The surface this nanobody covers on D-aminoacyl-tRNA deacylase from Solibacter usitatus is mostly beta strand, bordered by loops and a stretch of helix. Small side chains leave backbone within reach, and charged residues lie alongside them. Every structure and outcome here is a computational prediction, and none comes from an assay.

Target: MKLVIQRVSQAHVNVEGTTVGAIRTGLVVLVGISKSDTIKDADYLADKVLGLRIFPDNEGKMNRNVAEAHGAILIISQFTLYGDCRRGRRPSFDAAAAPGEALTLYNYFVDTVRKSPVPVETGTFQATMEVSLVNQGPVTIVIESEERNRK

Starting nanobody: EVQLVESGGGVVQPGGSLRLSCAASGFTFRRYNMYWYRQAAGIERELIASIVTDVWTDYVDSVKGRFTISRDNSENTMYLQMNSLRAEDTGLYYCAANVKDSPPSDIKYWGQGTLVTVSS

Backbone model:
């Protein structure tokens, strides 16, 4: 399971010209789900998103998590995070989970993050989405659940 | 059972004001995007205002600066304050709700509508 996390001053997602999810200060979390992912992968990454210290404290150091920054989280499904470009210019997505299995684990991940007091917004699974964001920093973090086995 | 019940419609003179309410029940209100739609005679329903969070609102250009959408999650109620009303604002006003994970074209819940008439 892969996340691309961006620190934002604002973000929103439009589907068919209508805004369906929006935040101000917070995190945009792009979520890719692989064929081998389980609820353990989702639990690991949900904890990481909520605990990630990438917001400035009073001295400007990245010591605050999203809750301490009074931020919100915008979660967006992004199967193309499993795009494999090693074998040509057209990406392969063979590692990405099938839509049904991906939706189940995506919903589990979203619901797990929602158990915190942090406000959670979402896009629409499998919709064509227009994502707008202001990356504040910039700050972009990539986290993979497979990394827990290397630590 | 999910219910959306609009109120506050009526007859008003041009330049006047009305406040519409939408009382919601049967779902977790904060997990839904809320909308106001308007239908004039012979025209399809049009989205005029949306509220995604307490502080994220959008409007069509024809109502910007005149209409204000708001929500009270503790009262499960959405509002539309309509100021500087014009004759072209006459129509049936619908409350709508959609769960945040659903496409906006697939509105899950509709109210019955409340009539606003702007005339001399």
């Amino acid at each position: 399971m892969k996340l691309v996390i961006q620190r934002v001053s604002q973000a929103h997602v439009n589907v068919e010209g209508t805004t369906v999810g929006a935040i101000r200060t917070g995190l945009v979390v792009l979520v890719g789900i692989s064929k081998s992912d389980t609820i353990k992968d989702a639990d690991y990454l949900a904890d990481k998103v909520l605990g990630l210290r990438i917001f400035p404290d009073n001295e400007g150091k990245m010591n605050r998590n999203v809750a301490e920054a009074h931020g919100a989280i915008l979660i967006i499904s992004q199967f193309t995070l499993y795009g494999d470009c090693r074998r040509g210019r057209r990406p392969s997505f063979d590692a990405a989970a099938a839509p049904g299995e991906a939706l189940t684990l995506y919903n589990y991940f979203v619901d797990t993050v929602r158990k915190s007091p942090v406000p959670v917004e979402t896009g629409t699974f499998q919709a064509t989405m227009e994502v707008s964001l202001v990356n504040q920093g910039p700050v972009t973090i990539v986290i993979e659940s497979e990394e827990r086995n290397r630590k | 059972e999910v219910q959306l019940v609009e109120s506050g419609g009526g007859v008003v003179q041009p330049g006047g004001s009305l406040r519409l309410s939408c009382a919601a029940s049967g779902f977790t209100f904060r997990r839904y995007n809320m909308y106001w739609y308007r239908q004039a005679a012979g025209i399809e329903r049009e989205l005029i205002a949306s509220i995604v969070t307490d502080v994220w609102t959008d409007y069509v250009d024809s109502v910007k600066g005149r209409f204000t959408i708001s929500r009270d999650n503790s009262e499960n109620t959405m509002y539309l304050q309509m100021n500087s009303l014009r004759a072209e604002d006459t129509g049936l006003y619908y409350c709508a709700a959609n769960v945040k994970d659903s496409p906006p074209s697939d509105i899950k819940y509709w109210g019955q509508g409340t009539l606003v008439t702007v005339s001399s």

Numbering runs sequentially along each chain and follows no antibody scheme. Each step swaps binder residues in the working design, meaning the best so far.

The predicted effect of serine in place of Thr53 is a reduction in binding. This CDR2 threonine only brushes the target's Ala22 and Glu121, yet without its methyl group the binder cannot be placed reliably. Such light contacts do not explain the result, and Thr53 stays.

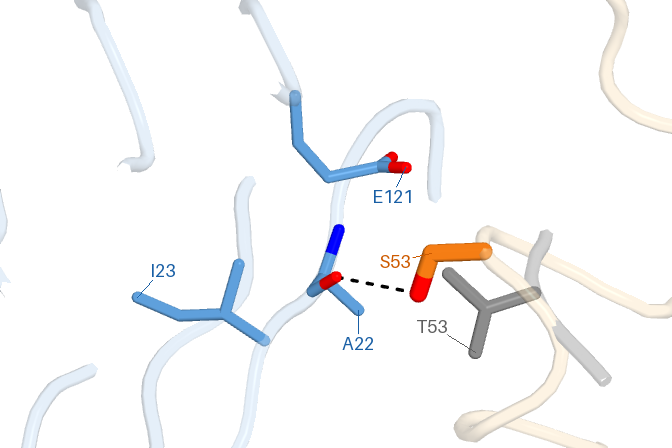
Serine (orange) in place of Thr53 (gray), with target Ala22, Ile23 and Glu121 in blue. Only one of the repeated predictions is pictured each time, with dashes for its possible hydrogen bonds; only those that persist from model to model count as bonds in the text.

With arginine in place of Asn33, the binder's modelled hold loosens. The CDR1 asparagine hydrogen-bonds to the backbone of target Val20, whereas the variant has no dependable position. Arginine may be too long to sit so near the strand, and the swap is dropped.

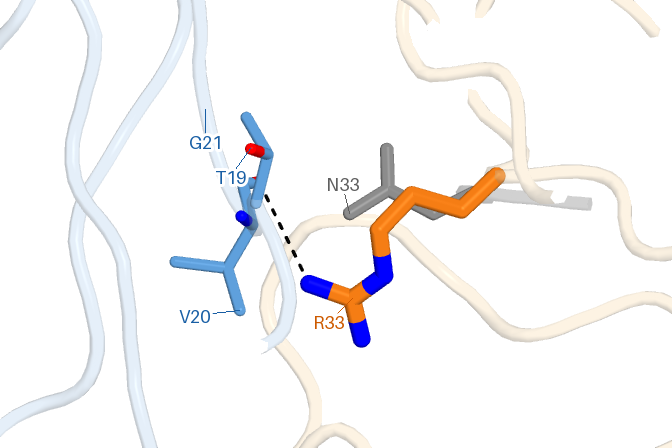
Arginine in place of Asn33, with target Thr19, Val20 and Gly21.

Given glutamine in place of both Arg31 and Ser102, the binder is expected to bind worse. Arg31 in CDR1 rests against target Arg114, while Ser102 in CDR3 grazes target Thr124. The new arrangement is uncertain, so neither swap can be singled out, and neither is kept.

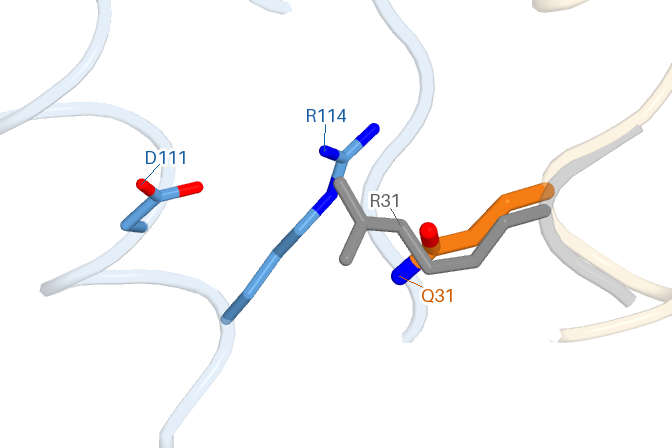
Glutamine in place of Arg31, with target Asp111 and Arg114.

Following a swap to aspartate in place of Arg31, the computed complex shows impaired binding. An acid would remove the like-charge pairing with target Arg114, but no convincing placement emerges. Arginine stays, its packing perhaps worth more than the repulsion costs.

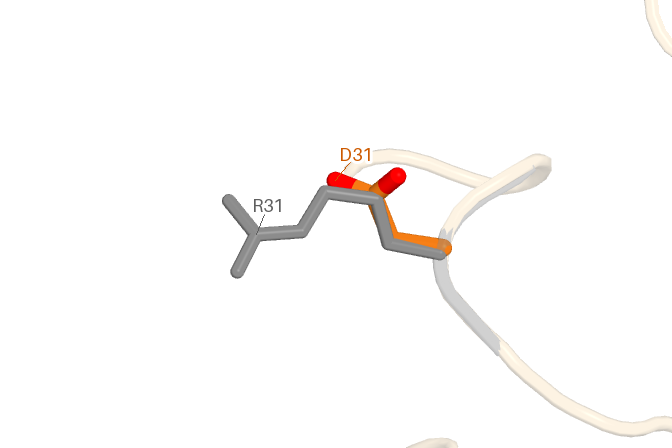
Aspartate in place of Arg31, with the old binder laid onto the new pose.

Glutamate in place of Trp56, with threonine in place of Lys100, has the predicted consequence of weakened binding. Trp56 in CDR2 covers target His12, Thr19 and Ala22, and Lys100 in CDR3 forms a salt bridge with target Glu121. Losing either could account for the variant's ill-defined position, and both residues remain.

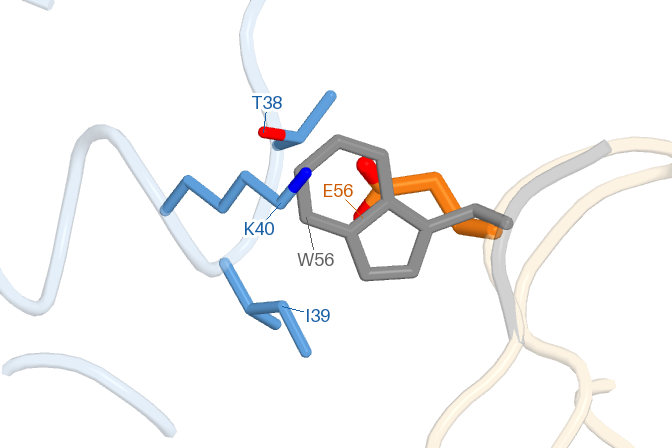
Glutamate in place of Trp56, with target Thr38, Ile39 and Lys40 and the old binder laid onto the new pose.

The next step tries histidine in place of Tyr35 and valine in place of Lys100; binding drops, per the model. Tyr35 in CDR1 scarcely meets target Thr18 and Thr19, so the lost salt bridge to Glu121 is the likelier cause. Paired swaps and an unreliable structure leave this unproven, and both are discarded.

Correction of order aside, steps must follow their sequence, and one precedes that pair: isoleucine in place of Asn33 with serine in place of Thr53, whose predicted effect is also a reduction. Isoleucine cannot make the side-chain hydrogen bond to target Val20, but serine already does worse alone. With no trustworthy placement, the causes stay entangled and the working design stands.

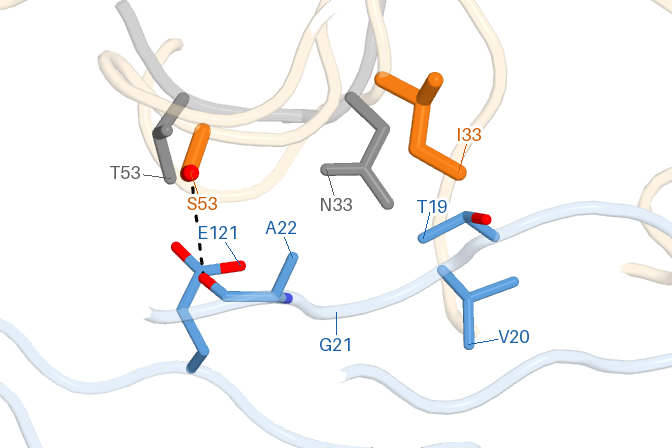
Isoleucine in place of Asn33 and serine in place of Thr53, with target Thr19 to Ala22 and Glu121.

For the Tyr35 and Lys100 pair, made from the same working design, the chemistry is worth spelling out: valine is short and uncharged, so it offers target Glu121 neither lysine's reach nor an opposite charge.

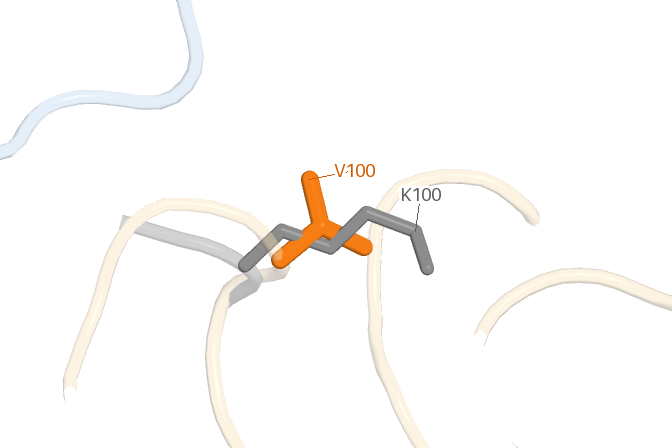
Valine in place of Lys100, with the old binder laid onto the new pose.

With tyrosine in place of Arg31 and alanine in place of Pro103, the predicted hold loosens. The original residues lean on target Arg114 and Thr124 respectively, and the new contacts cannot be trusted. Alanine may leave CDR3 too flexible, though its part is not isolated. Neither swap carries forward.

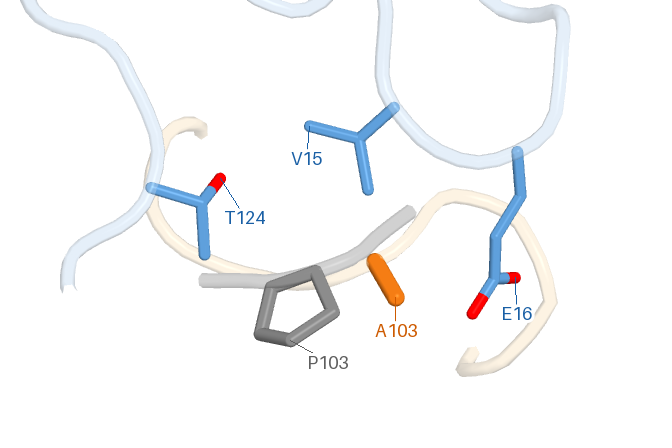
Alanine in place of Pro103, with target Val15, Glu16 and Thr124.

If given tyrosine in place of Pro104, the binder is expected to bind worse. This CDR3 proline nestles against target Val15, Thr18 and Val20, while the variant finds no settled position. A large aromatic ring may not fit there, so proline stays.

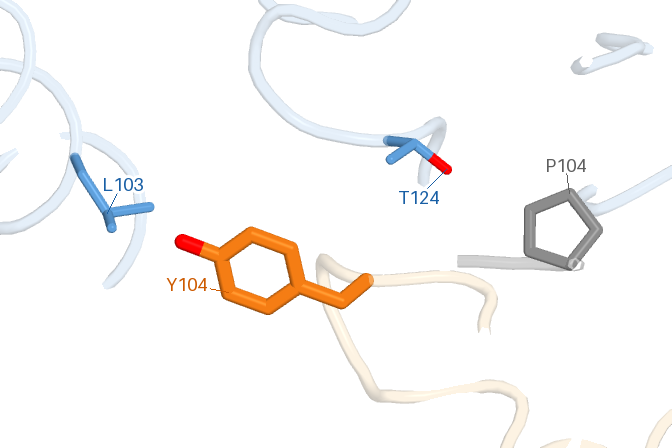
Tyrosine in place of Pro104, with target Leu103 and Thr124 and the old binder laid onto the new pose.

Following a swap to leucine in place of Pro103, the modelled complex shows impaired binding. Proline's contact with target Thr124 gives way to an uncertain arrangement. Its ring probably helps shape the loop, and it is retained.

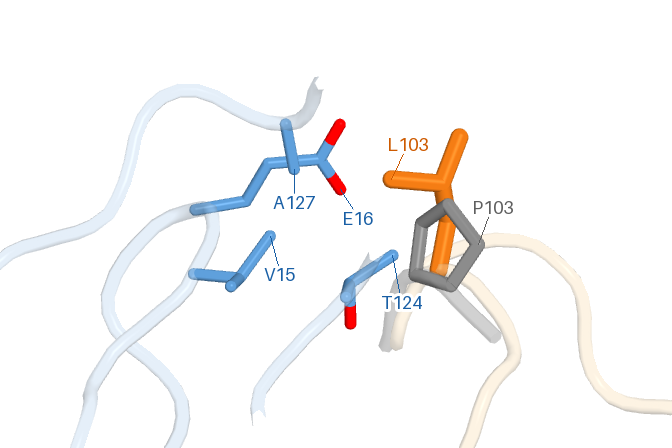
Leucine in place of Pro103, with target Val15, Glu16, Thr124 and Ala127.

The computed consequence of isoleucine in place of Pro104 is weakened binding. Isoleucine is nonpolar enough for target Val15 and Val20, yet the binder cannot be positioned with confidence. As with tyrosine, the missing feature may be proline's compact, rigid ring, so the swap is dropped.

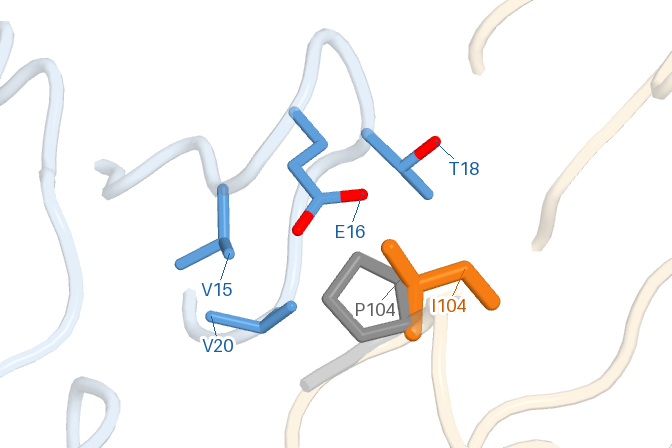
Isoleucine in place of Pro104, with target Val15, Glu16, Thr18 and Val20.

The next step tries serine in place of Thr53 and glycine in place of Asp101; binding rises, per the model. Ser53 hydrogen-bonds to the backbone of target Ala22, which threonine only brushed. In CDR3, Gly101 gives up aspartate's hydrogen bond to target Thr122 and lies lightly along Thr122 to Phe125. Since serine alone does worse, glycine appears to make the difference in this pairing, perhaps by letting the loop settle closer. Both enter the working design.

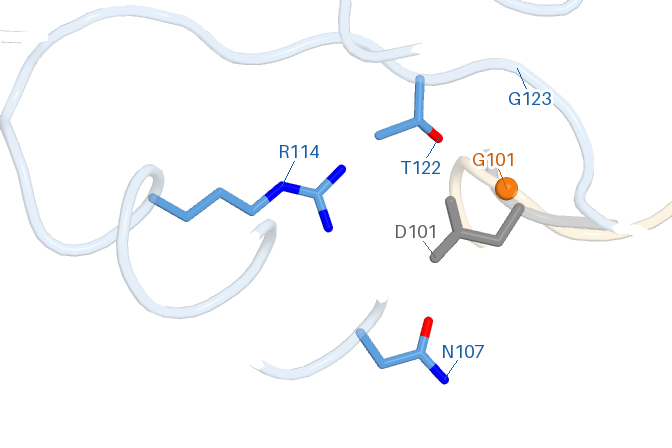
Glycine in place of Asp101, with target Asn107, Arg114, Thr122 and Gly123.

The predicted effect of threonine in place of Trp56 is a reduction in binding. Tryptophan spans target His12, Thr19 and Ala22 and now also hydrogen-bonds to Thr19. Threonine, which yields no reliable placement, is probably too small to cover that patch. Trp56 stays.

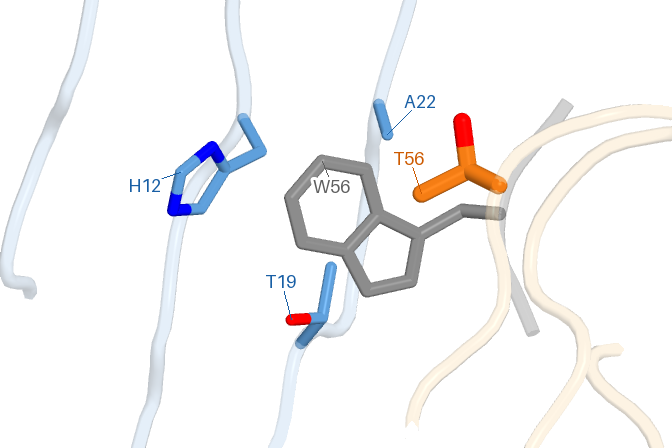
Threonine in place of Trp56, with target His12, Thr19 and Ala22.

With tyrosine in place of Arg31 and isoleucine in place of Asn33, the modelled hold is about unchanged. Tyrosine lies against target Arg114 without the like charge, and isoleucine trades the hydrogen bond to target Val20 for packing. Elsewhere, the backbones of binder Val55 and Gly101 gain hydrogen bonds to target Arg24 and Val20 respectively. Pro103 shifts from target Thr124 to Val15, while Pro104 leaves Val15 and Val20. Gains and losses seem to cancel, and the working design stands.

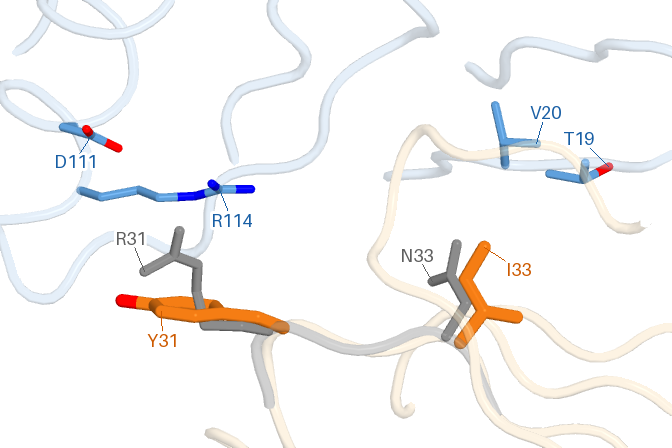
Isoleucine in place of Asn33 and tyrosine in place of Arg31, with target Thr19, Val20, Asp111 and Arg114.

Given glutamate in place of Asp58, the binder is expected to bind better. This CDR2 aspartate hydrogen-bonds to target Thr19 in the starting design but hardly reaches it in the working one. Glutamate makes the bond, plausibly thanks to its extra methylene, and is carried forward.

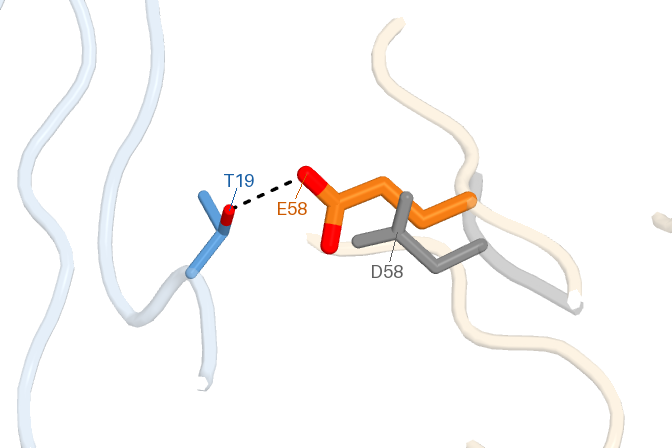
Glutamate in place of Asp58, with target Thr19.

Following a swap to lysine in place of Glu58, the computed complex shows impaired binding. Lysine hydrogen-bonds to the backbone of target Gly17 instead of to Thr19. Binder Trp56 exchanges target His12 for Ile23, and Arg31 loses its packing against target Arg114. Replacing an acceptor with a longer donor may shift the whole interface, and Glu58 stays.

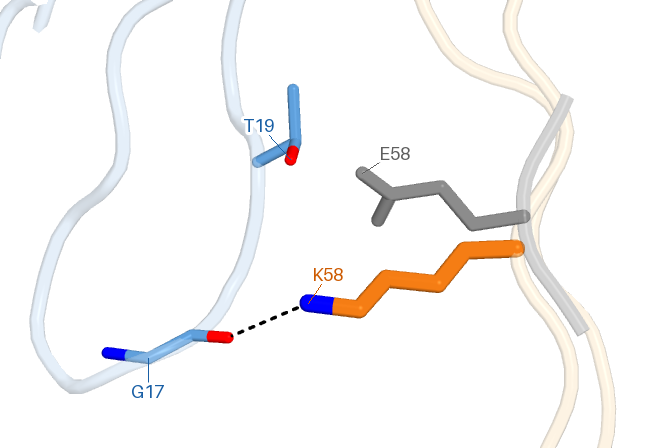
Lysine in place of Glu58, with target Gly17 and Thr19.

The predicted consequence of glutamine in place of Ser102 is strengthened binding. Serine grazes target Thr124, and glutamine only skims Val20 and Thr124, so the benefit is probably indirect. The backbone of binder Gly101 gains hydrogen bonds to both those residues, and Pro103 meets target Val15 as Pro104 releases Val15 and Val20. The swap is kept, although it fared worse alongside glutamine at position 31 in the starting design.

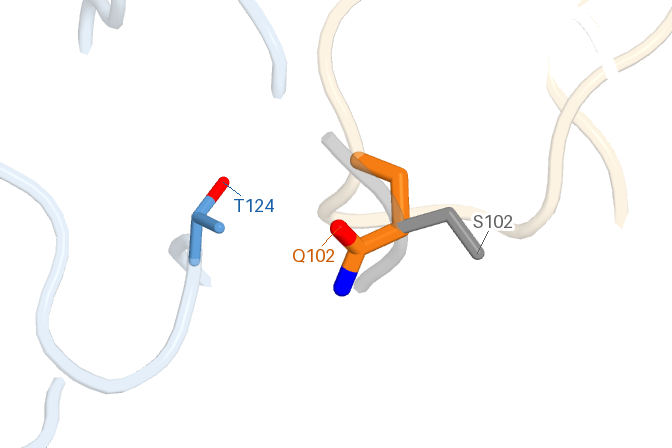
Glutamine in place of Ser102, with target Thr124.

The best design overall carries Ser53, Glu58, Gly101 and Gln102. It is predicted to bind far better than the start, with moderate confidence in the modelled interface.

Final nanobody: EVQLVESGGGVVQPGGSLRLSCAASGFTFRRYNMYWYRQAAGIERELIASIVSDVWTEYVDSVKGRFTISRDNSENTMYLQMNSLRAEDTGLYYCAANVKGQPPSDIKYWGQGTLVTVSS

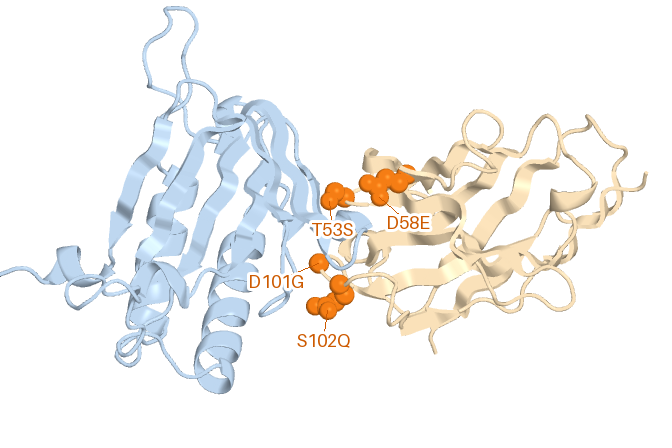
The whole final complex, with the target pale blue, the binder pale orange and the side chains that differ from the start as orange spheres.

The predictions favor a binder that lies close along target Thr18 to Ala22 and bonds to its backbone. In CDR2, that means Val52 and a broad aromatic at 56 for packing, and an acceptor at 58 long enough to reach target Thr19. Ser53 bonds to target Ala22 and Glu121, but is favored only together with Gly101. In CDR1, Asn33 bonds to target Val20, and position 31 seems to need enough bulk to rest on target Arg114.

In CDR3, the predictions favor a positive Lys100 facing target Glu121, glycine at 101 for backbone hydrogen bonds, and glutamine beside it. Prolines at 103 and 104 cover target Val15, Thr18 and Val20, and Ser105 bonds to target Glu16. The swaps to avoid, by these predictions, are aspartate at 31, arginine at 33, a small residue at 56, lysine at 58 and replacement of either proline.